# Editing a minibinder against a SET domain protein

The target is a SET domain-containing protein from Bacteroidota.

Target sequence: MPHKKLLEELQTETYVTLKGSPIHGIGVFAIMNIPKGTRNIFSKGMGEWIKVPISEVENLPEHSRSLIETYCLFDEENYFVPEYGFKMIDPVIYLNHSSTPNIISINDGEEFEAIVDILPGQELLINYGSIVDGMEGYNDFV

Starting binder: SKLEILREDLAKVEKAIRETIAKIKKYAKEGKEDDPHKIFVARHKLALLQKFAVMLQKKIEAVLQ

The two are predicted to dock like this:
């Protein structure tokens, strides 16, 4: 059962990657469409390691396959993939700031929600003021 | 003044940083079952707050130059 859930995650719910940002340093970027209202973008914690046969990895979408091939341990028969997929890489700490964000924090960072449709290749951006009492709606332009 | 506003904003962010560190230390000492998750979430907030402080510090430097 965990194996099947992991494959579904890697097929349809692996939303983001890290890469260099034109705004600052490393940024978080969409690798598939993230519809408005999506909340399961990032990991909520740790999980187990799941054995995934190499042949099954080869049948995954390119972006998911690339992540596994880059970051996961393997032997002659299997990759060892985190149970919750690549939400465990903890991309949250690489989120960059914008006063016109496409992500908001829910319940003080418990979750993050897309507030518009986010297309592949677009950077995920949060207003840093939204996580500080008294700075909600912080605007760079004052 | 612009500089005064930026310094007030930085002070708010620094306060939030201190509060978040205090929460992490509290959770680490308690040892409750859900404290590892709360620490994980709090570390996210701390990282973003530290980036915010750096951003504000750079804006202050730009005003002074």
């Amino acid at each position: 059962m965990p194996h099947k859930k992991l494959l579904e995650e890697l097929q349809t719910e692996t939303y983001v990657t890290l890469k260099g940002s034109p705004i600052h340093g490393i940024g978080v970027f969409a690798i598939m469409n993230i519809p408005k209202g999506t909340r399961n973008i990032f990991s909520k914690g740790m999980g187990e390691w799941i054995k995934v046969p190499i042949s099954e990895v080869e049948n995954l979408p390119e972006h998911s396959r690339s992540l596994i091939e880059t970051y996961c341990l393997f032997d002659e028969e299997n990759y060892f993939v985190p149970e919750y997929g690549f939400k465990m890489i903890d991309p949250v700490i690489y989120l960059n700031h914008s006063s016109t964000p496409n992500i908001i924090s829910i319940n003080d960072g418990e979750e993050f929600e897309a507030i518009v449709d986010i297309l592949p290749g677009q950077e995920l951006l949060i207003n840093y003021g939204s996580i500080v009492d008294g700075m909600e709606g912080y605007n760079d332009f004052v | 003044s612009k500089l005064e506003i930026l310094r007030e904003d930085l002070a708010k962010v620094e306060k939030a940083i201190r509060e978040t560190i205090a929460k992490i230390k509290k959770y680490a000492k308690e040892g409750k079952e859900d404290d590892p998750h709360k620490i994980f979430v709090a570390r996210h907030k701390l990282a973003l707050l530290q980036k915010f402080a750096v951003m504000l510090q750079k804006k202050i430097e730009a005003v002074l130059q």

Nothing here was measured in a lab: every structure and outcome is a computer prediction.

## The middle of the binder's helix 2

What does K51Q do to the starting binder, which serves as the template until a mutant improves on it? The edit is predicted to be tolerated. Lysine hydrogen-bonds to the target's Y128 and the backbone of I93, Y94 and L95, while glutamine only rests against Y128. The contacts do not explain why this loss costs so little. The template keeps K51.

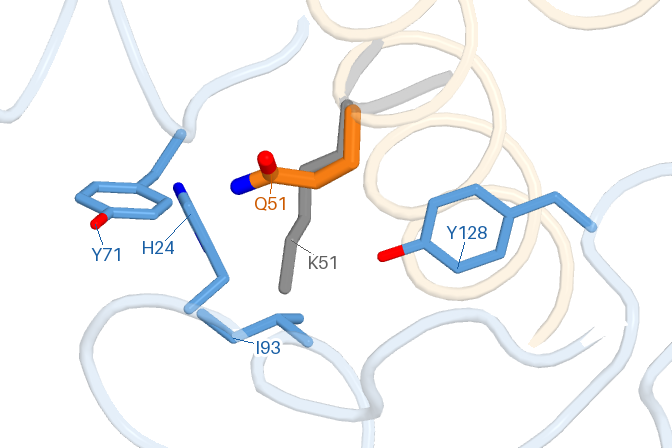
K51Q near target I93 and Y128, with the old binder laid onto the new pose, the old side chain gray, the new one orange and target residues blue. Each close-up shows one of several predicted models, with close polar atoms joined by dashes; the text follows the consensus of the predictions, so the two can differ.

How does H44R fare? The modelled interaction gets stronger, and this mutant becomes the template. Histidine hydrogen-bonds to the target's D90 and lies against D90 and V92. Arginine keeps that packing, forms a salt bridge with D90, and reaches the target's F112 and the backbone of S43 and G109. A long, positive side chain probably suits this acidic site lined with backbone carbonyls.

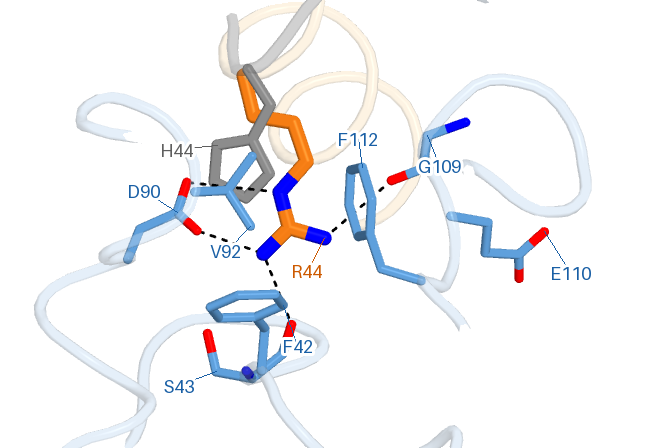
H44R among target S43, D90, V92, G109 and F112.

What follows from V41Q, one turn earlier? The modelled interaction holds steady, so valine stays. Valine touches the target's G109 and E110, glutamine only E110. The binder's H37 also loses its hydrogen bond to E110, apparently at little cost.

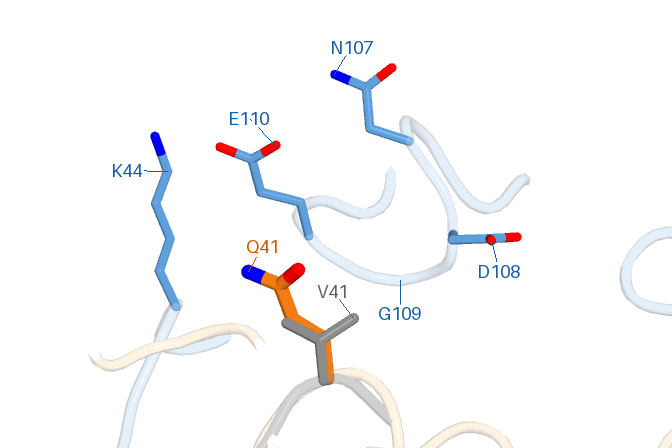
V41Q beside target G109 and E110.

And K45T? It is predicted to be tolerated, and the template is unchanged. Lysine forms a salt bridge with the target's D108 and leans on I131, whereas the shorter threonine hardly reaches either. This charge pair seems dispensable.

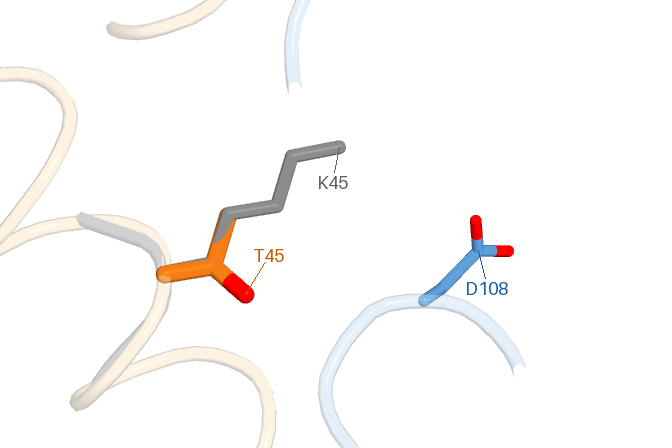
K45T near target D108.

## Along helix 1

What happens with K23R? The modelled interaction is about the same, and lysine stays. Arginine makes a salt bridge with the target's D108, which lysine only grazes. Together with K45T, this suggests that pairing with D108 matters little, perhaps because water competes for the charges.

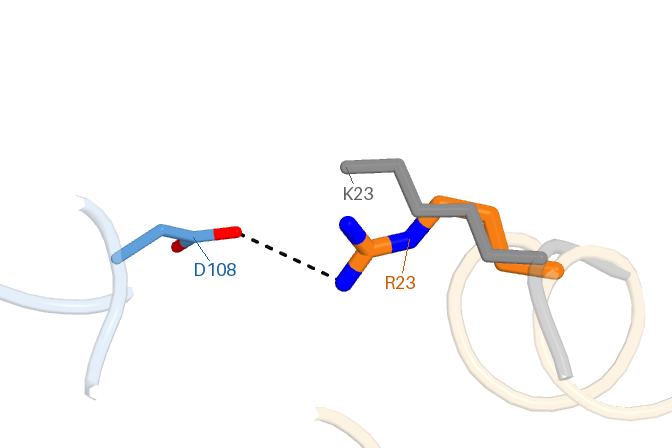
K23R near target D108.

How does K12T compare with the template? It is predicted to be tolerated and is not carried forward. Both side chains lie against the target's M135, so that contact seems to need neither lysine's length nor its charge.

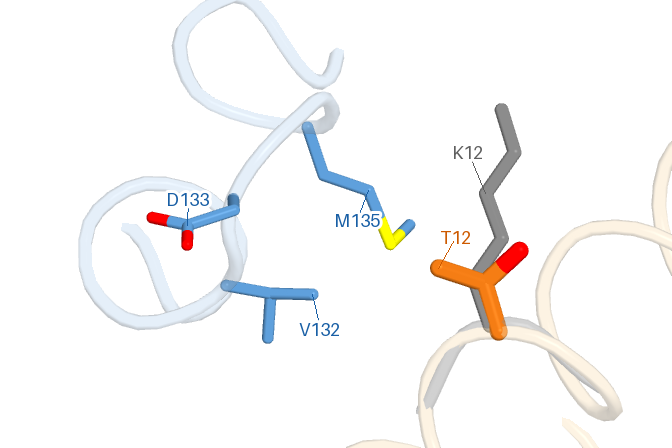
K12T beside target M135.

What is the effect of A16W? The prediction is that it is damaging, so alanine remains. Alanine just brushes the target's V132, while tryptophan presses on V132 and D133. Elsewhere, the binder's H37 loses its packing on target K44, and the binder's K45 leaves target I131. The large ring may nudge the binder out of position despite adding contact.

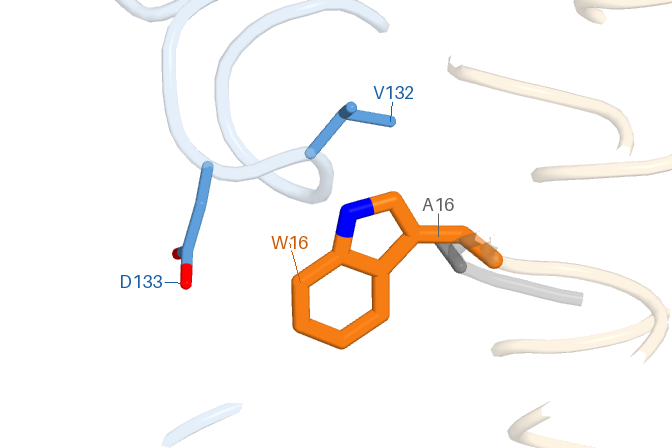
A16W against target V132 and D133.

## Near the start of helix 2

What does a negative charge do in V41E? The modelled interaction changes little, and the template keeps valine. Like glutamine, glutamate loses touch with the target's G109 but still meets E110. Even next to that acidic residue it brings no clear penalty, suggesting a permissive position.

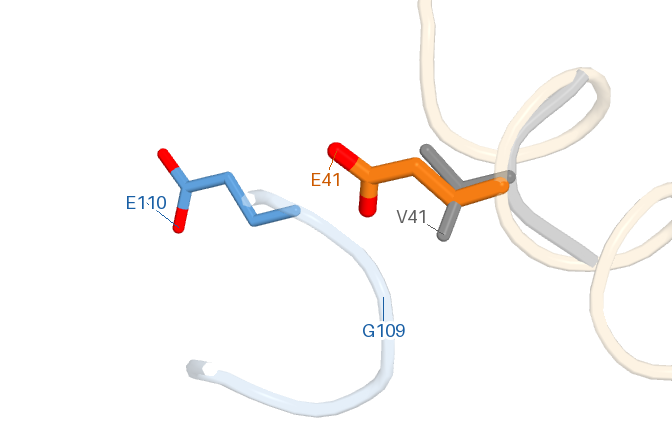
V41E beside target G109 and E110.

How does the double mutant A28L+F40Q fare? It is predicted to be advantageous and becomes the template. On helix 1, A28 has no lasting target contact, whereas leucine reaches the target's aromatic W49 and F80. On helix 2, phenylalanine lies against target K44, G45 and D90, while glutamine meets M46 instead. The binder's I24 and I39 also settle on target L73 and W49, respectively, although its R44 lets go of target G109 and F112. A broader hydrophobic patch is a plausible reason for the gain, but neither edit is tested alone, so neither can take the credit.

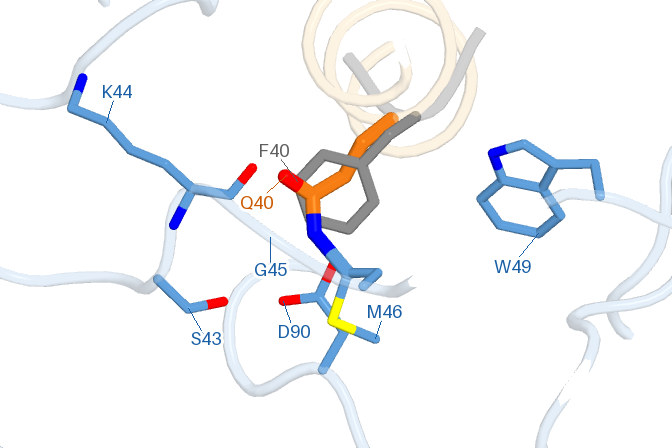
F40Q near target K44, G45, M46 and D90.

## The nonpolar face of helix 2

What comes of L48V? The modelled interaction gets weaker, and leucine stays. Leucine spans the target's I93 and I131. Valine keeps I131 and touches Y128 but loses I93, probably because it is too short to fill this hydrophobic site.

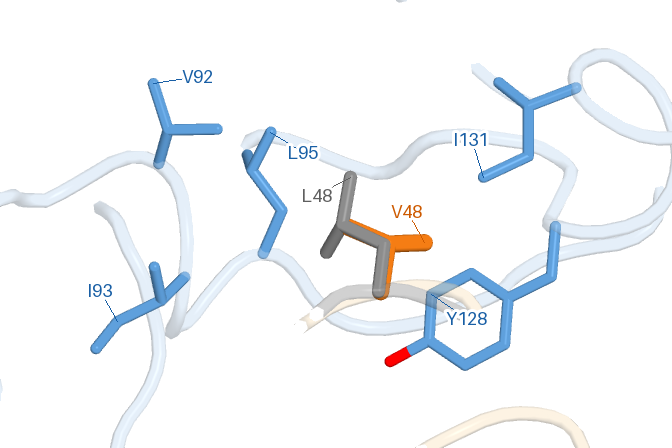
L48V among target I93, Y128 and I131.

What does the added hydroxyl of F52Y do? It is predicted to be damaging, so the template retains phenylalanine. That ring nestles among the target's Y128, G129, V132, M135 and Y138. Tyrosine loses Y138 and gains no hydrogen bond to the target. The pocket may lack either room or a partner for a polar tip.

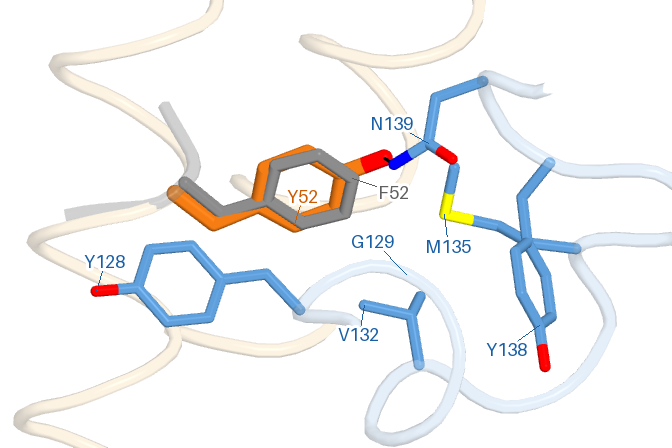
F52Y among target Y128, V132, M135 and Y138.

And Q40Y? The modelled interaction weakens, and glutamine is kept. Tyrosine trades glutamine's contact with the target's M46 for K44 and G45, much where the original phenylalanine sits, and the binder's H37 loses its hydrogen bond to the backbone of target E110. This loop may prefer a slim, flexible neighbour to a ring, although that does not establish what F40Q does alone.

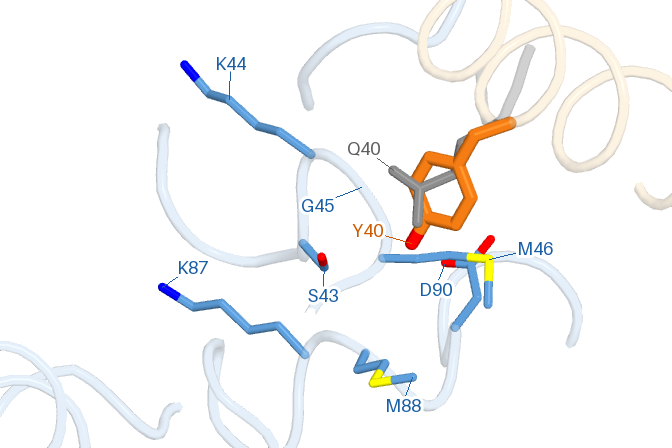
Q40Y beside target K44, G45 and M46.

## Around the target's W49 and I131

What happens with E33R, in the loop between the binder's helices? It is predicted to be tolerated and is not adopted. Glutamate only skims the target's E48, whereas arginine lies on W49 and hydrogen-bonds to its backbone. The contacts leave it unclear why these additions bring no gain.

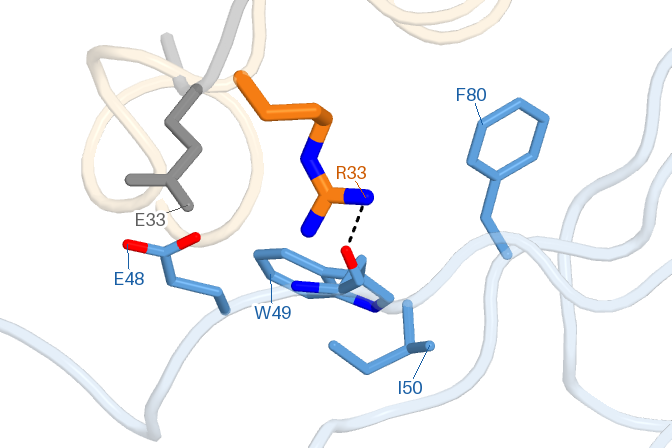
E33R near target E48 and W49.

How does L48R fare? The modelled interaction gets weaker, and leucine again stays. Arginine keeps the target's I131 and reaches F112 and Y128, but gives up I93, just as valine does. Both results point to the value of spanning I93 and I131, and placing an unpaired charge among nonpolar groups probably adds a cost.

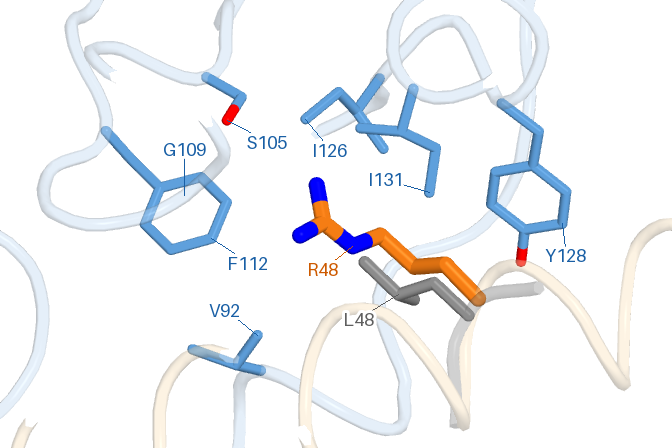
L48R among target F112, Y128 and I131.

What does R43H do on helix 2? It is predicted to be advantageous, and the mutant becomes the template. Arginine lies against the target's W49 and L73. Histidine keeps W49, leaves L73 and hydrogen-bonds to the backbone of Y71. The binder's P36 also gains a backbone hydrogen bond to target W49, and its K59 bonds to target Y138. A compact, largely uncharged ring may fit this aromatic patch more comfortably.

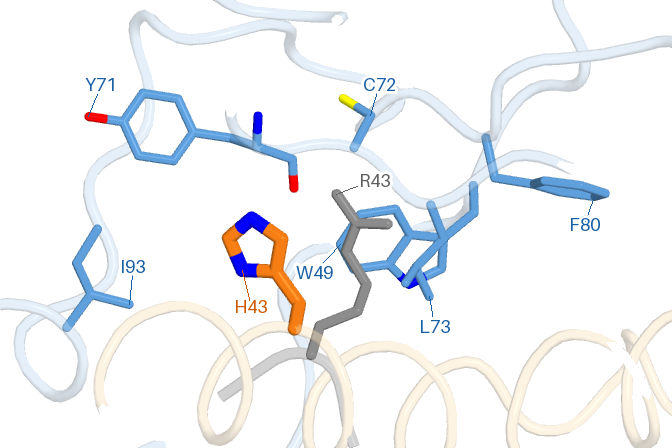
R43H among target W49, Y71 and L73.

What about P36A, at the start of that helix? The modelled interaction stays level, and proline remains. Alanine still touches the target's E48, but the backbone bond to W49 disappears, as does the bond from the binder's H43 to target Y71. Those bonds are therefore unlikely to be the whole reason R43H helps.

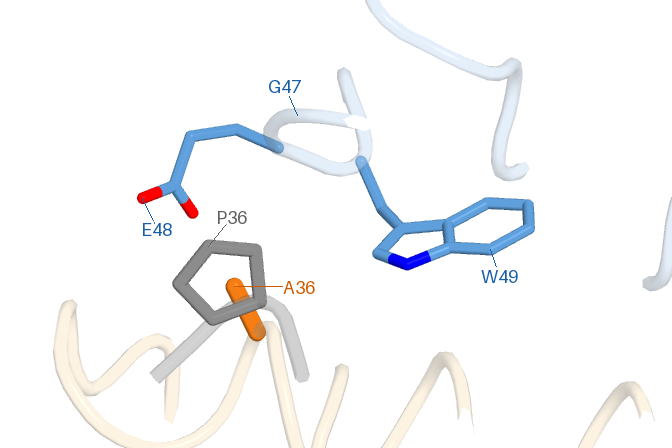
P36A beside target E48 and W49.

How does L49F compare? The prediction is that it is tolerated, and the template keeps leucine. Both side chains rest on the target's I131, and phenylalanine also reaches V132. There seems to be room for a larger hydrophobic group, but no clear reward for it.

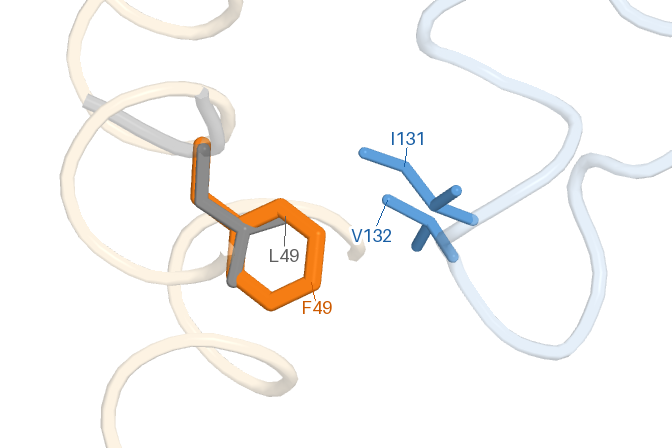
L49F beside target I131 and V132.

## What this target wants

The best design carries A28L+F40Q+R43H+H44R. Its modelled interaction is far stronger than that of the starting binder, and its interface is predicted with confidence.

Final binder: SKLEILREDLAKVEKAIRETIAKIKKYLKEGKEDDPHKIQVAHRKLALLQKFAVMLQKKIEAVLQ

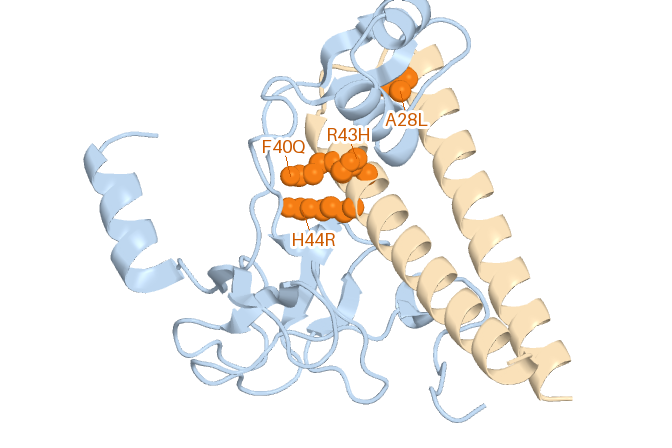
The final complex, with the target pale blue, the binder pale orange and the side chains that differ from the start as orange spheres.

The predictions favor a binder anchored by helix 2, with a leucine at 48 spanning the target's I93 and I131 and a phenylalanine at 52 in the pocket around target Y128, M135 and Y138. They favor arginine at binder position 44, facing target D90, and histidine at 43, against target W49. Leucine at 28, by target F80, and glutamine at 40, by target G45 and M46, are favored as a pair.

Binder positions 12, 23, 33, 36, 41, 45, 49 and 51 accept the substitutions tried, and an extra salt bridge to target D108 brings no predicted benefit. The models argue against tryptophan at binder position 16, tyrosine at 40 or 52, and either the shorter valine or the charged arginine at 48.